Scientist: The target is the bacterial type II secretion system protein GspE N-terminal domain-containing protein.

Target sequence: MNTPSRKQFMELVACFKLATEATREALAAEYDQRTQADVAARRPLTPMLAFCMERAGTPARAEAVFNHVLKTSRISYWPLPEVAARLRGNQELKAICFEHFIAPIKATESLLVLCGCNQYDAEGPTAIWQKLAGSKPPFPIVVLSEPERIRKALAQFA

Starting minibinder: MSAREKKKERMLELARDYAEKNGLDPKEVHEEIEKLISSIEDKDQFVSLSDEVLLEIIEVMFSF

Backbone model:
């Protein structure tokens, strides 16, 4: 389990009252069951933000959860993530991107733009960067989008 | 002034010039680039970037 992802989870649960003190561990167990189902179905791992947005109960509250992360992360918003075309066939990269729920939306010799939704996850961007870095590693930039937009982008992998 | 502060000021200068040339609101561009710079974890890599790469980043963030 990724400690940075748990920090986002606990912050959102507290801020949006998604569980009481008595039910917090049960909510975490539900999240663990959800990610286990994702692995079994070979889907991208559901990020804690997406899970918390689902538990918000209404579209308006889900939007408020997302806007909280966008505001507190101080990471630029990216409205239309798409996986860079030349990367869509890379199966090793796909696996890392699915595990960390990050879409590599641009990859030039000098620049790597990664779209995610967990402001505390440094491991995912690093793993993707290391997989793509050659003799001259590109400069990485992280941007943020809604989980459902990132999921649509990740479906572009072959 | 530190190398990081010099690079930040250079990037903000390039961003302002970009905004003027492209009819974008300079304050909005400035704020987004400051936010991006503040989010950079590898400060040594940032300091090493050429003007050409800095401009590429700006273009990516504000392309239409």
């Amino acid at each position: 389990m990724n400690t940075p992802s748990r920090k986002q989870f606990m912050e959102l649960v507290a801020c949006f009252k998604l569980a009481t003190e008595a039910t917090r561990e049960a909510l975490a167990a539900e999240y663990d069951q959800r990610t286990q189902a994702d692995v079994a179905a070979r889907r991208p791992l559901t990020p804690m933000l997406a899970f918390c947005m689902e538990r918000a109960g209404t579209p308006a509250r889900a939007e408020a959860v997302f806007n909280h992360v966008l505001k507190t992360s101080r990471i630029s918003y990216w409205p239309l993530p798409e996986v860079a075309a030349r990367l869509r066939g890379n199966q090793e990269l796909k696996a890392i991107c699915f595990e960390h729920f990050i879409a590599p939306i641009k990859a030039t010799e000098s620049l790597l733009v990664l779209c995610g939704c967990n402001q505390y996850d440094a491991e995912g961007p690093t793993a993707i960067w290391q997989k793509l870095a050659g003799s001259k590693p590109p400069f990485p930039i992280v941007v943020l989008s809604e989980p459902e937009r990132i999921r649509k982008a990740l479906a572009q992998f072959a | 002034m530190s190398a990081r502060e010099k690079k930040k000021e250079r990037m903000l200068e390039l961003a302002r010039d970009y905004a003027e040339k492209n009819g974008l609101d300079p304050k909005e561009v400035h704020e987004e680039i400051e936010k991006l710079i503040s989010s950079i974890e590898d400060k040594d890599q940032f300091v090493s970037l050429s003007d050409e790469v800095l401009l590429e980043i700006i273009e990516v963030m504000f392309s239409f």

None of these binders has been made or tested, so all structures and outcomes are predictions.

What do Lys35Arg and Ser38Asn, in the binder's second helix, do?

Colleague: The modelled interface deteriorates sharply. Lys35 lies against the target's Arg74 and Ile75, whereas arginine keeps only Arg74, and Asn38 loses serine's faint contact with that residue. Arginine's broader charged tip may fit this loop less well, but the mutations come together. The starting design remains the reference for comparison.

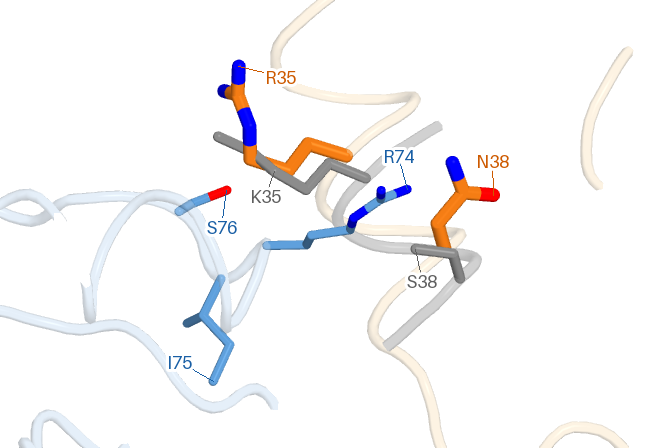
Lys35Arg and Ser38Asn near target Arg74, Ile75 and Ser76, with old side chains gray, new ones orange and target residues blue. Only one of the repeated predictions is pictured each time, with dashes for its possible hydrogen bonds; the description keeps to bonds found in a majority of the models.

Scientist: What about Leu36Gln in the second helix, with Met61Arg in the third?

Colleague: Together they make the modelled interface deteriorate. Leu36 and Met61 cover the target's strand residues Ile141 and Val143. Gln36 instead hydrogen-bonds to target Ser76, which binder Glu32 lets go, and Arg61 only grazes Ser76 and Tyr77. Polar side chains probably make poor cover for that hydrophobic patch.

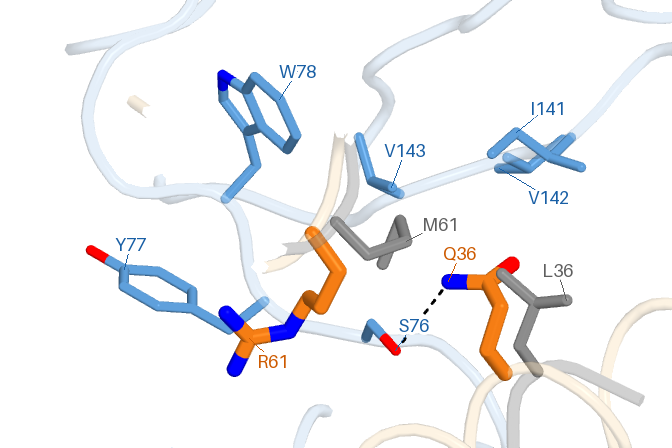
Met61Arg and Leu36Gln with target Ser76, Tyr77, Ile141 and Val143.

Scientist: How do Arg4Lys in the first helix, Pro26Glu in the second and Phe64Lys at the C-terminus fare?

Colleague: The modelled interface improves, and this mutant becomes the reference. Positions 4 and 26 have no lasting target contact before or after. Phe64 has none either, but Lys64 hydrogen-bonds to the backbone of target Tyr77 and rests against Trp78 and Pro79. Lysine suits such a spot, with a hydrocarbon stem for the rings and an amine for the backbone. It is the likeliest contributor, though it isn't isolated.

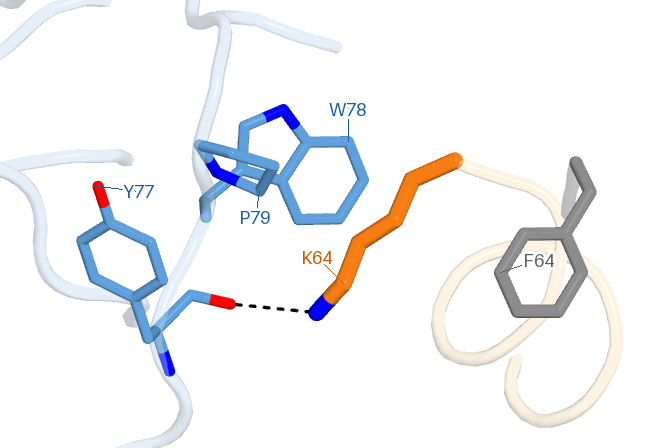
Phe64Lys with target Tyr77, Trp78 and Pro79, the old binder laid onto the new pose.

Scientist: Suppose the second helix takes Glu32Arg, Lys35Ile and Ile40Val.

Colleague: Then the modelled interface deteriorates. Each position keeps its target partner: Ser76, Arg74 and Phe139, respectively. Binder Glu28 and Glu31 even gain salt bridges to Arg74. But in the third helix, Glu56 loses its hydrogen bond to target Thr108, Val60 trades Leu111 for Val113, and Met61 leaves Val143. The new charge pairs apparently don't make up for that.

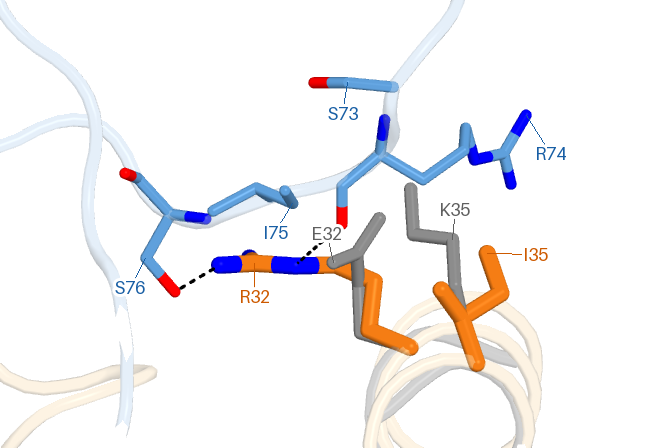
Glu32Arg and Lys35Ile near target Arg74 and Ser76, the old binder laid onto the new pose.

Scientist: And Glu56Ser with Ile57Tyr, both in the third helix?

Colleague: The deterioration is severe, and the binder can't be placed reliably. In the reference, Glu56 hydrogen-bonds to the target's Thr108 and Ser110, while Ile57 nestles against Leu111, Phe139 and Ile141. Serine may be too short to reach, and tyrosine too bulky to fit.

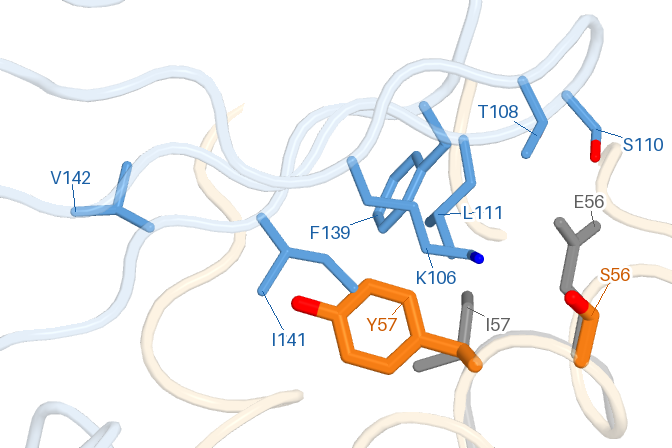
Ile57Tyr and Glu56Ser with target Thr108, Ser110, Leu111, Phe139 and Ile141, the mutant laid onto the reference pose.

Scientist: What comes of Glu32Met, plus Leu49Ile in the loop before the third helix?

Colleague: A large deterioration of the modelled interface. Methionine gives up glutamate's hydrogen bond and merely brushes target Ser76. Ile49 still meets target Phe139, but the binder's Met61 and Lys64 come away from Val143 and Pro79. Either the lost bond or isoleucine's different branching could be shifting the binder.

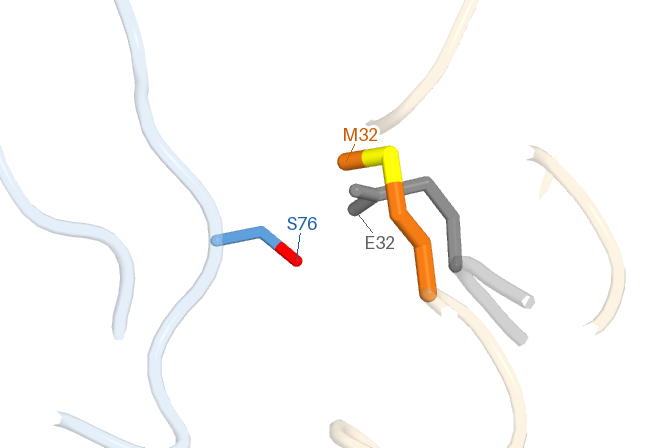
Glu32Met beside target Ser76.

Scientist: How does Lys35Glu do alongside Ser38Trp?

Colleague: The modelled interface deteriorates. Glu35 turns lysine's simple contact with target Arg74 into a salt bridge, and Trp38 leans on that arginine where serine hardly reaches it. Both look chemically favorable, so the contacts don't explain this result.

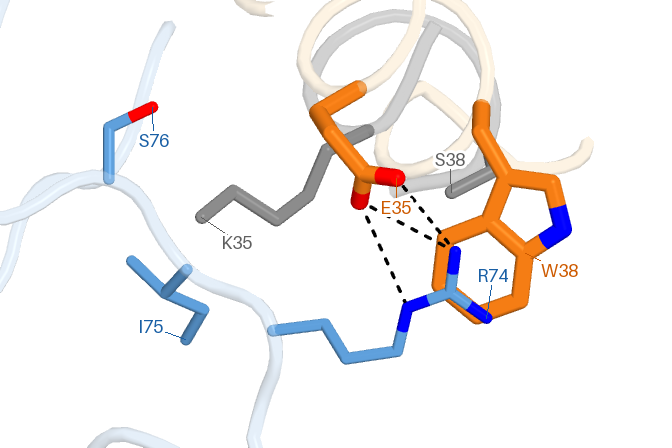
Lys35Glu and Ser38Trp near target Arg74, Ile75 and Ser76.

Scientist: And if Lys35Trp is paired with Lys64Leu?

Colleague: It deteriorates markedly. Trp35 only skims target Arg74, while binder Glu32 and Leu36 lose Ser76 and Ile141. Leu64, with no amine to offer, drops the bond to target Tyr77 and the contacts with Trp78 and Pro79. That fits a useful role for Lys64, though the tryptophan may share the blame.

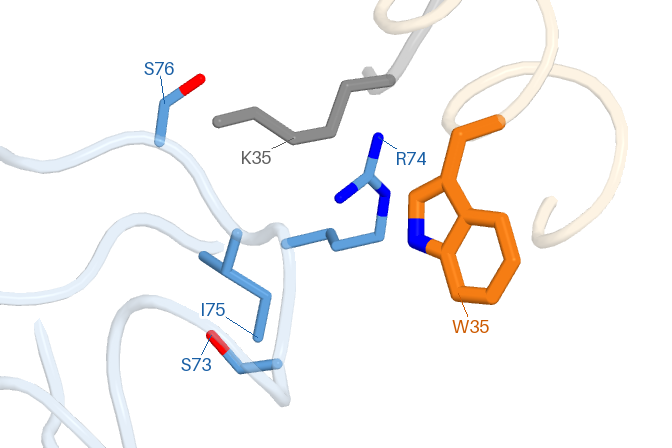
Lys35Trp near target Arg74, Ile75 and Ser76.

Scientist: What happens with Phe46Tyr, in the binder's loop, and Glu56Gln?

Colleague: Here the modelled interface deteriorates. Tyr46 retains little of phenylalanine's contact with target Phe139, and Gln56 loses the hydrogen bonds to Thr108 and Ser110. Binder Lys43 gains Phe139 and Pro140, but Glu32, Leu36 and Gln45 each lose a contact. A charged carboxylate accepts hydrogen bonds more strongly than an amide, which may matter beside those target hydroxyls.

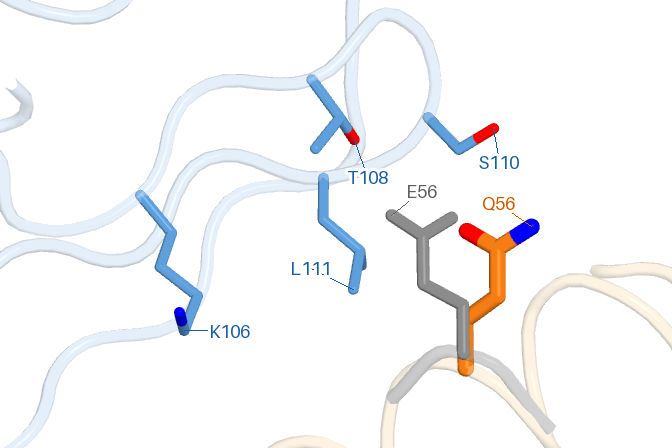
Glu56Gln with target Thr108, Ser110 and Leu111.

Scientist: Take Gln45Arg in that loop, with Ile57Tyr and Val60Leu in the third helix.

Colleague: The modelled interface deteriorates greatly. Gln45 hydrogen-bonds to the backbone of target Pro137 and Pro138 and touches Phe139, whereas arginine moves to Trp129. Tyr57 also loses Phe139, and Leu60 swaps target Leu111 for Val113. Binder Val53, Glu56 and Met61 shed contacts too, suggesting that the larger side chains unseat the helix.

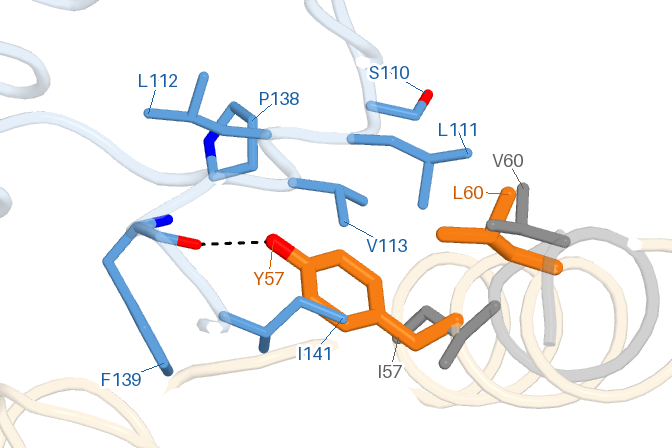
Ile57Tyr and Val60Leu with target Leu111, Val113, Phe139 and Ile141.

Scientist: What about Ser39Ala in the second helix and Val47Thr in the loop?

Colleague: With these the modelled interface improves, and both are carried into the new reference. Neither position has a steady target contact, before or after. Nearby, binder Lys43 settles onto target Phe139 and Pro140, while Gln45 releases the Pro138 backbone. Alanine favors helices and threonine is better suited to water than valine, so the benefit may come indirectly, through the binder's shape.

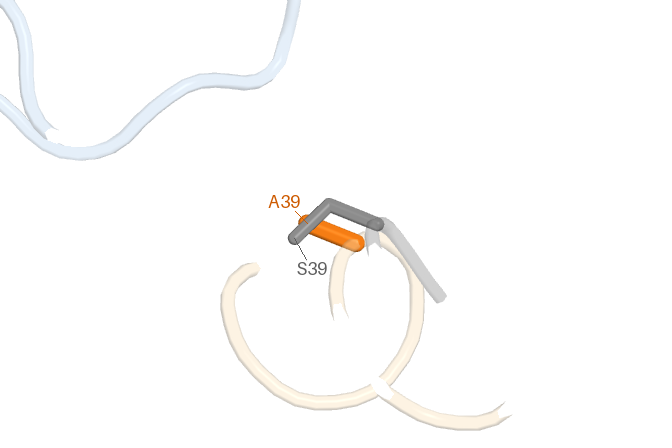
Ser39Ala, with no target residue close enough to be drawn.

Scientist: How does this reference respond to Lys35Arg and Val60Ile?

Colleague: Its modelled interface deteriorates. Arg35 has only a glancing contact with target Arg74, where lysine rests against it. Ile60 touches the target's Trp78 and Leu111 just as valine does, so its extra carbon finds no new partner.

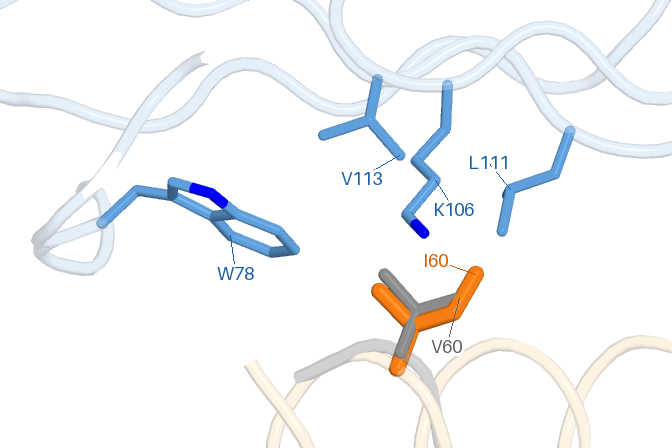
Val60Ile with target Trp78, Lys106, Leu111 and Val113.

Scientist: And Lys35Arg with Ser38Asn, now on this background?

Colleague: The modelled interface deteriorates here as well, though less steeply than with this pair on the starting design. Arg35 stays on target Arg74, but Asn38 loses serine's slight touch there. Binder Lys43 leaves Phe139 and Pro140 while Gln45 regains Pro138, reversing the loop contacts that came with this reference.

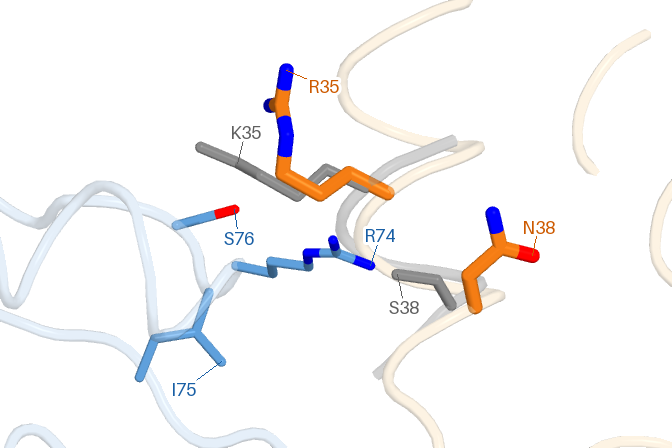
Lys35Arg and Ser38Asn near target Arg74, Ile75 and Ser76.

Scientist: What do Leu49Met, Ile57Leu and Val60Ala do together?

Colleague: They cause a severe deterioration, leaving no trustworthy binding pose. The original residues together cover the target's Trp78, Leu111, Phe139 and Ile141. All the replacements are nonpolar, but methionine is more flexible, leucine branches differently and alanine is smaller. Shape seems to matter as well as hydrophobicity.

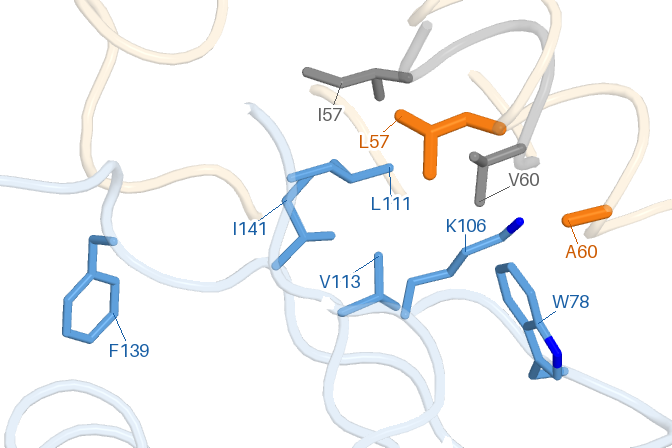
Ile57Leu and Val60Ala with target Trp78, Leu111, Phe139 and Ile141.

Scientist: Suppose Lys35Arg comes with Leu54Gln, in the third helix.

Colleague: The modelled interface deteriorates drastically, and the binder's position becomes uncertain. Lys35 normally meets target Arg74, but Leu54 has no regular target partner. Since other Arg35 mutants keep a pose, glutamine may be disturbing the binder's own hydrophobic core, though that is an inference.

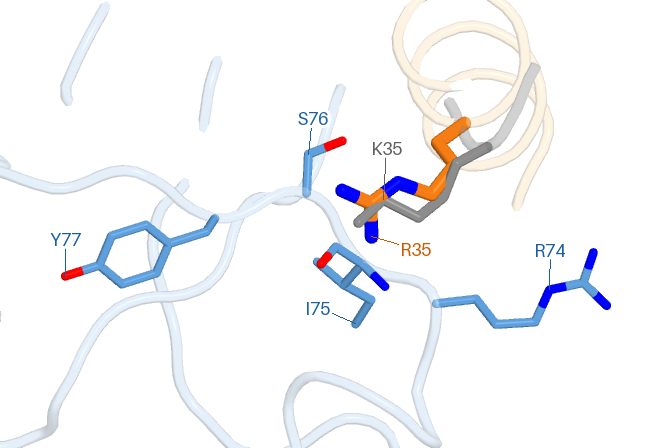
Lys35Arg near target Arg74, Ile75 and Ser76, the mutant laid onto the reference pose.

Scientist: How about Lys35Glu, Phe46Ile and Glu56Ser?

Colleague: Again the deterioration is large, with no dependable pose. These mutations reverse the charge beside target Arg74, remove an aromatic partner of Phe139 and shorten the side chain that bonds to Thr108 and Ser110. Both Ser56 mutants lack a reliable pose, which casts suspicion on it without isolating it.

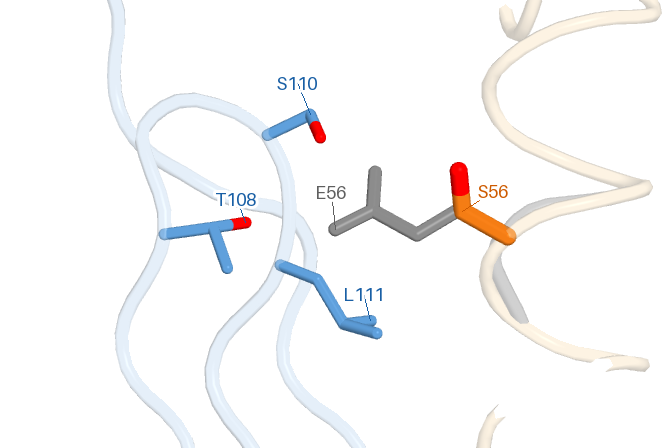
Glu56Ser with target Thr108, Ser110 and Leu111, the mutant laid onto the reference pose.

Scientist: What if Lys35Arg, Ser38Asn and Val60Ile are combined?

Colleague: The modelled interface deteriorates sharply. Arg35 keeps target Arg74, Asn38 loses it, and binder Lys43 again leaves Phe139 and Pro140. Ile60 now holds target Trp78 but not Leu111, and binder Met61 slips off Val143. On this reference, the same mutant without Val60Ile suffers less, so isoleucine adds a cost here, plausibly through crowding.

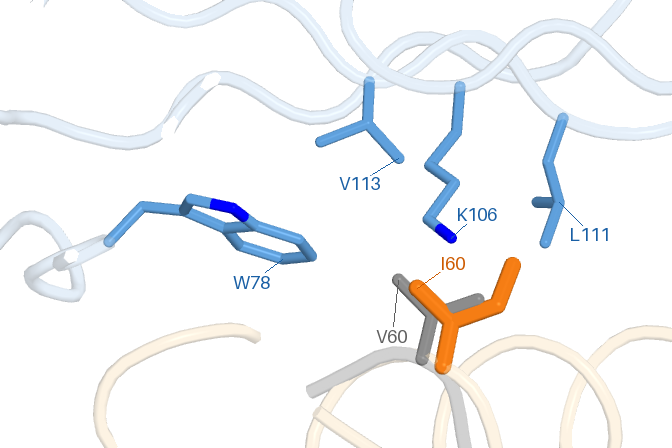
Val60Ile with target Trp78, Lys106, Leu111 and Val113.

Scientist: And Lys35Gln with Ser38Asn?

Colleague: That pair makes the modelled interface deteriorate. Gln35 keeps lysine's contact with target Arg74 and adds a hydrogen bond to its backbone, while Asn38 grazes it as serine does. Binder Gln45 regains Pro138 and Val60 reaches Lys106, but Lys43 loses Phe139 and Pro140, which may outweigh those gains.

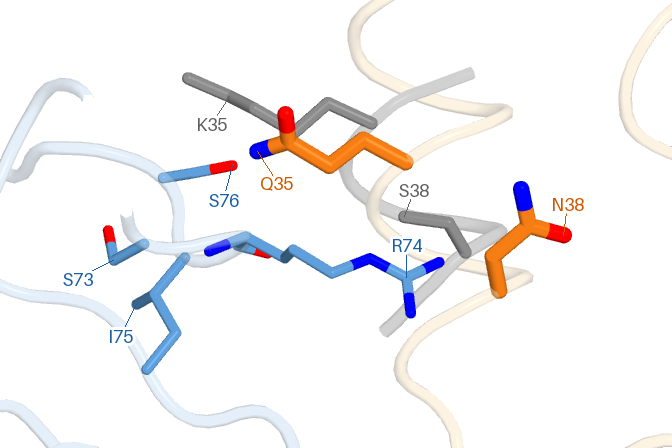
Lys35Gln and Ser38Asn near target Ser73, Arg74 and Ile75.

Scientist: Which design comes out best overall?

Colleague: The reference carrying Arg4Lys, Pro26Glu, Ser39Ala, Val47Thr and Phe64Lys. Its modelled interface is confidently predicted and greatly improved over the start.

Its sequence: MSAKEKKKERMLELARDYAEKNGLDEKEVHEEIEKLISAIEDKDQFTSLSDEVLLEIIEVMFSK

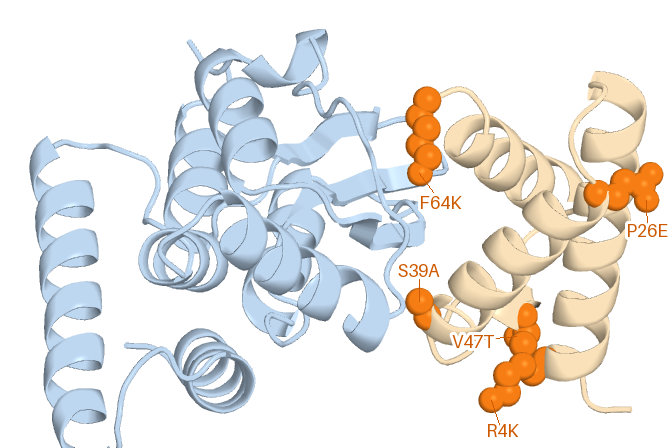
The whole final complex, with the target pale blue, the binder pale orange and side chains that differ from the start as orange spheres.

Scientist: So what does this target want from a binder?

Colleague: The predictions favor close-fitting nonpolar cover, edged with hydrogen bonds. Binder Ile40, Phe46 and Leu49 gather around target Phe139, joined by Lys43 and Gln45. On the third helix, Ile57 meets the target's Leu111, Phe139 and Ile141, a compact Val60 meets Trp78 and Leu111, and Met61 covers Val143. At the edges, they favor Glu56 for the target's Thr108 and Ser110 hydroxyls, Lys64 for Tyr77 through Pro79, and Lys35 against Arg74.

They disfavor polar replacements at binder positions 36, 54 and 61, extra bulk at 57 and 60, and losing the carboxylate at 56, although most of that evidence comes from combined mutations. Added salt bridges or hydrogen bonds to target Arg74 bring no predicted improvement in any mutant that makes them.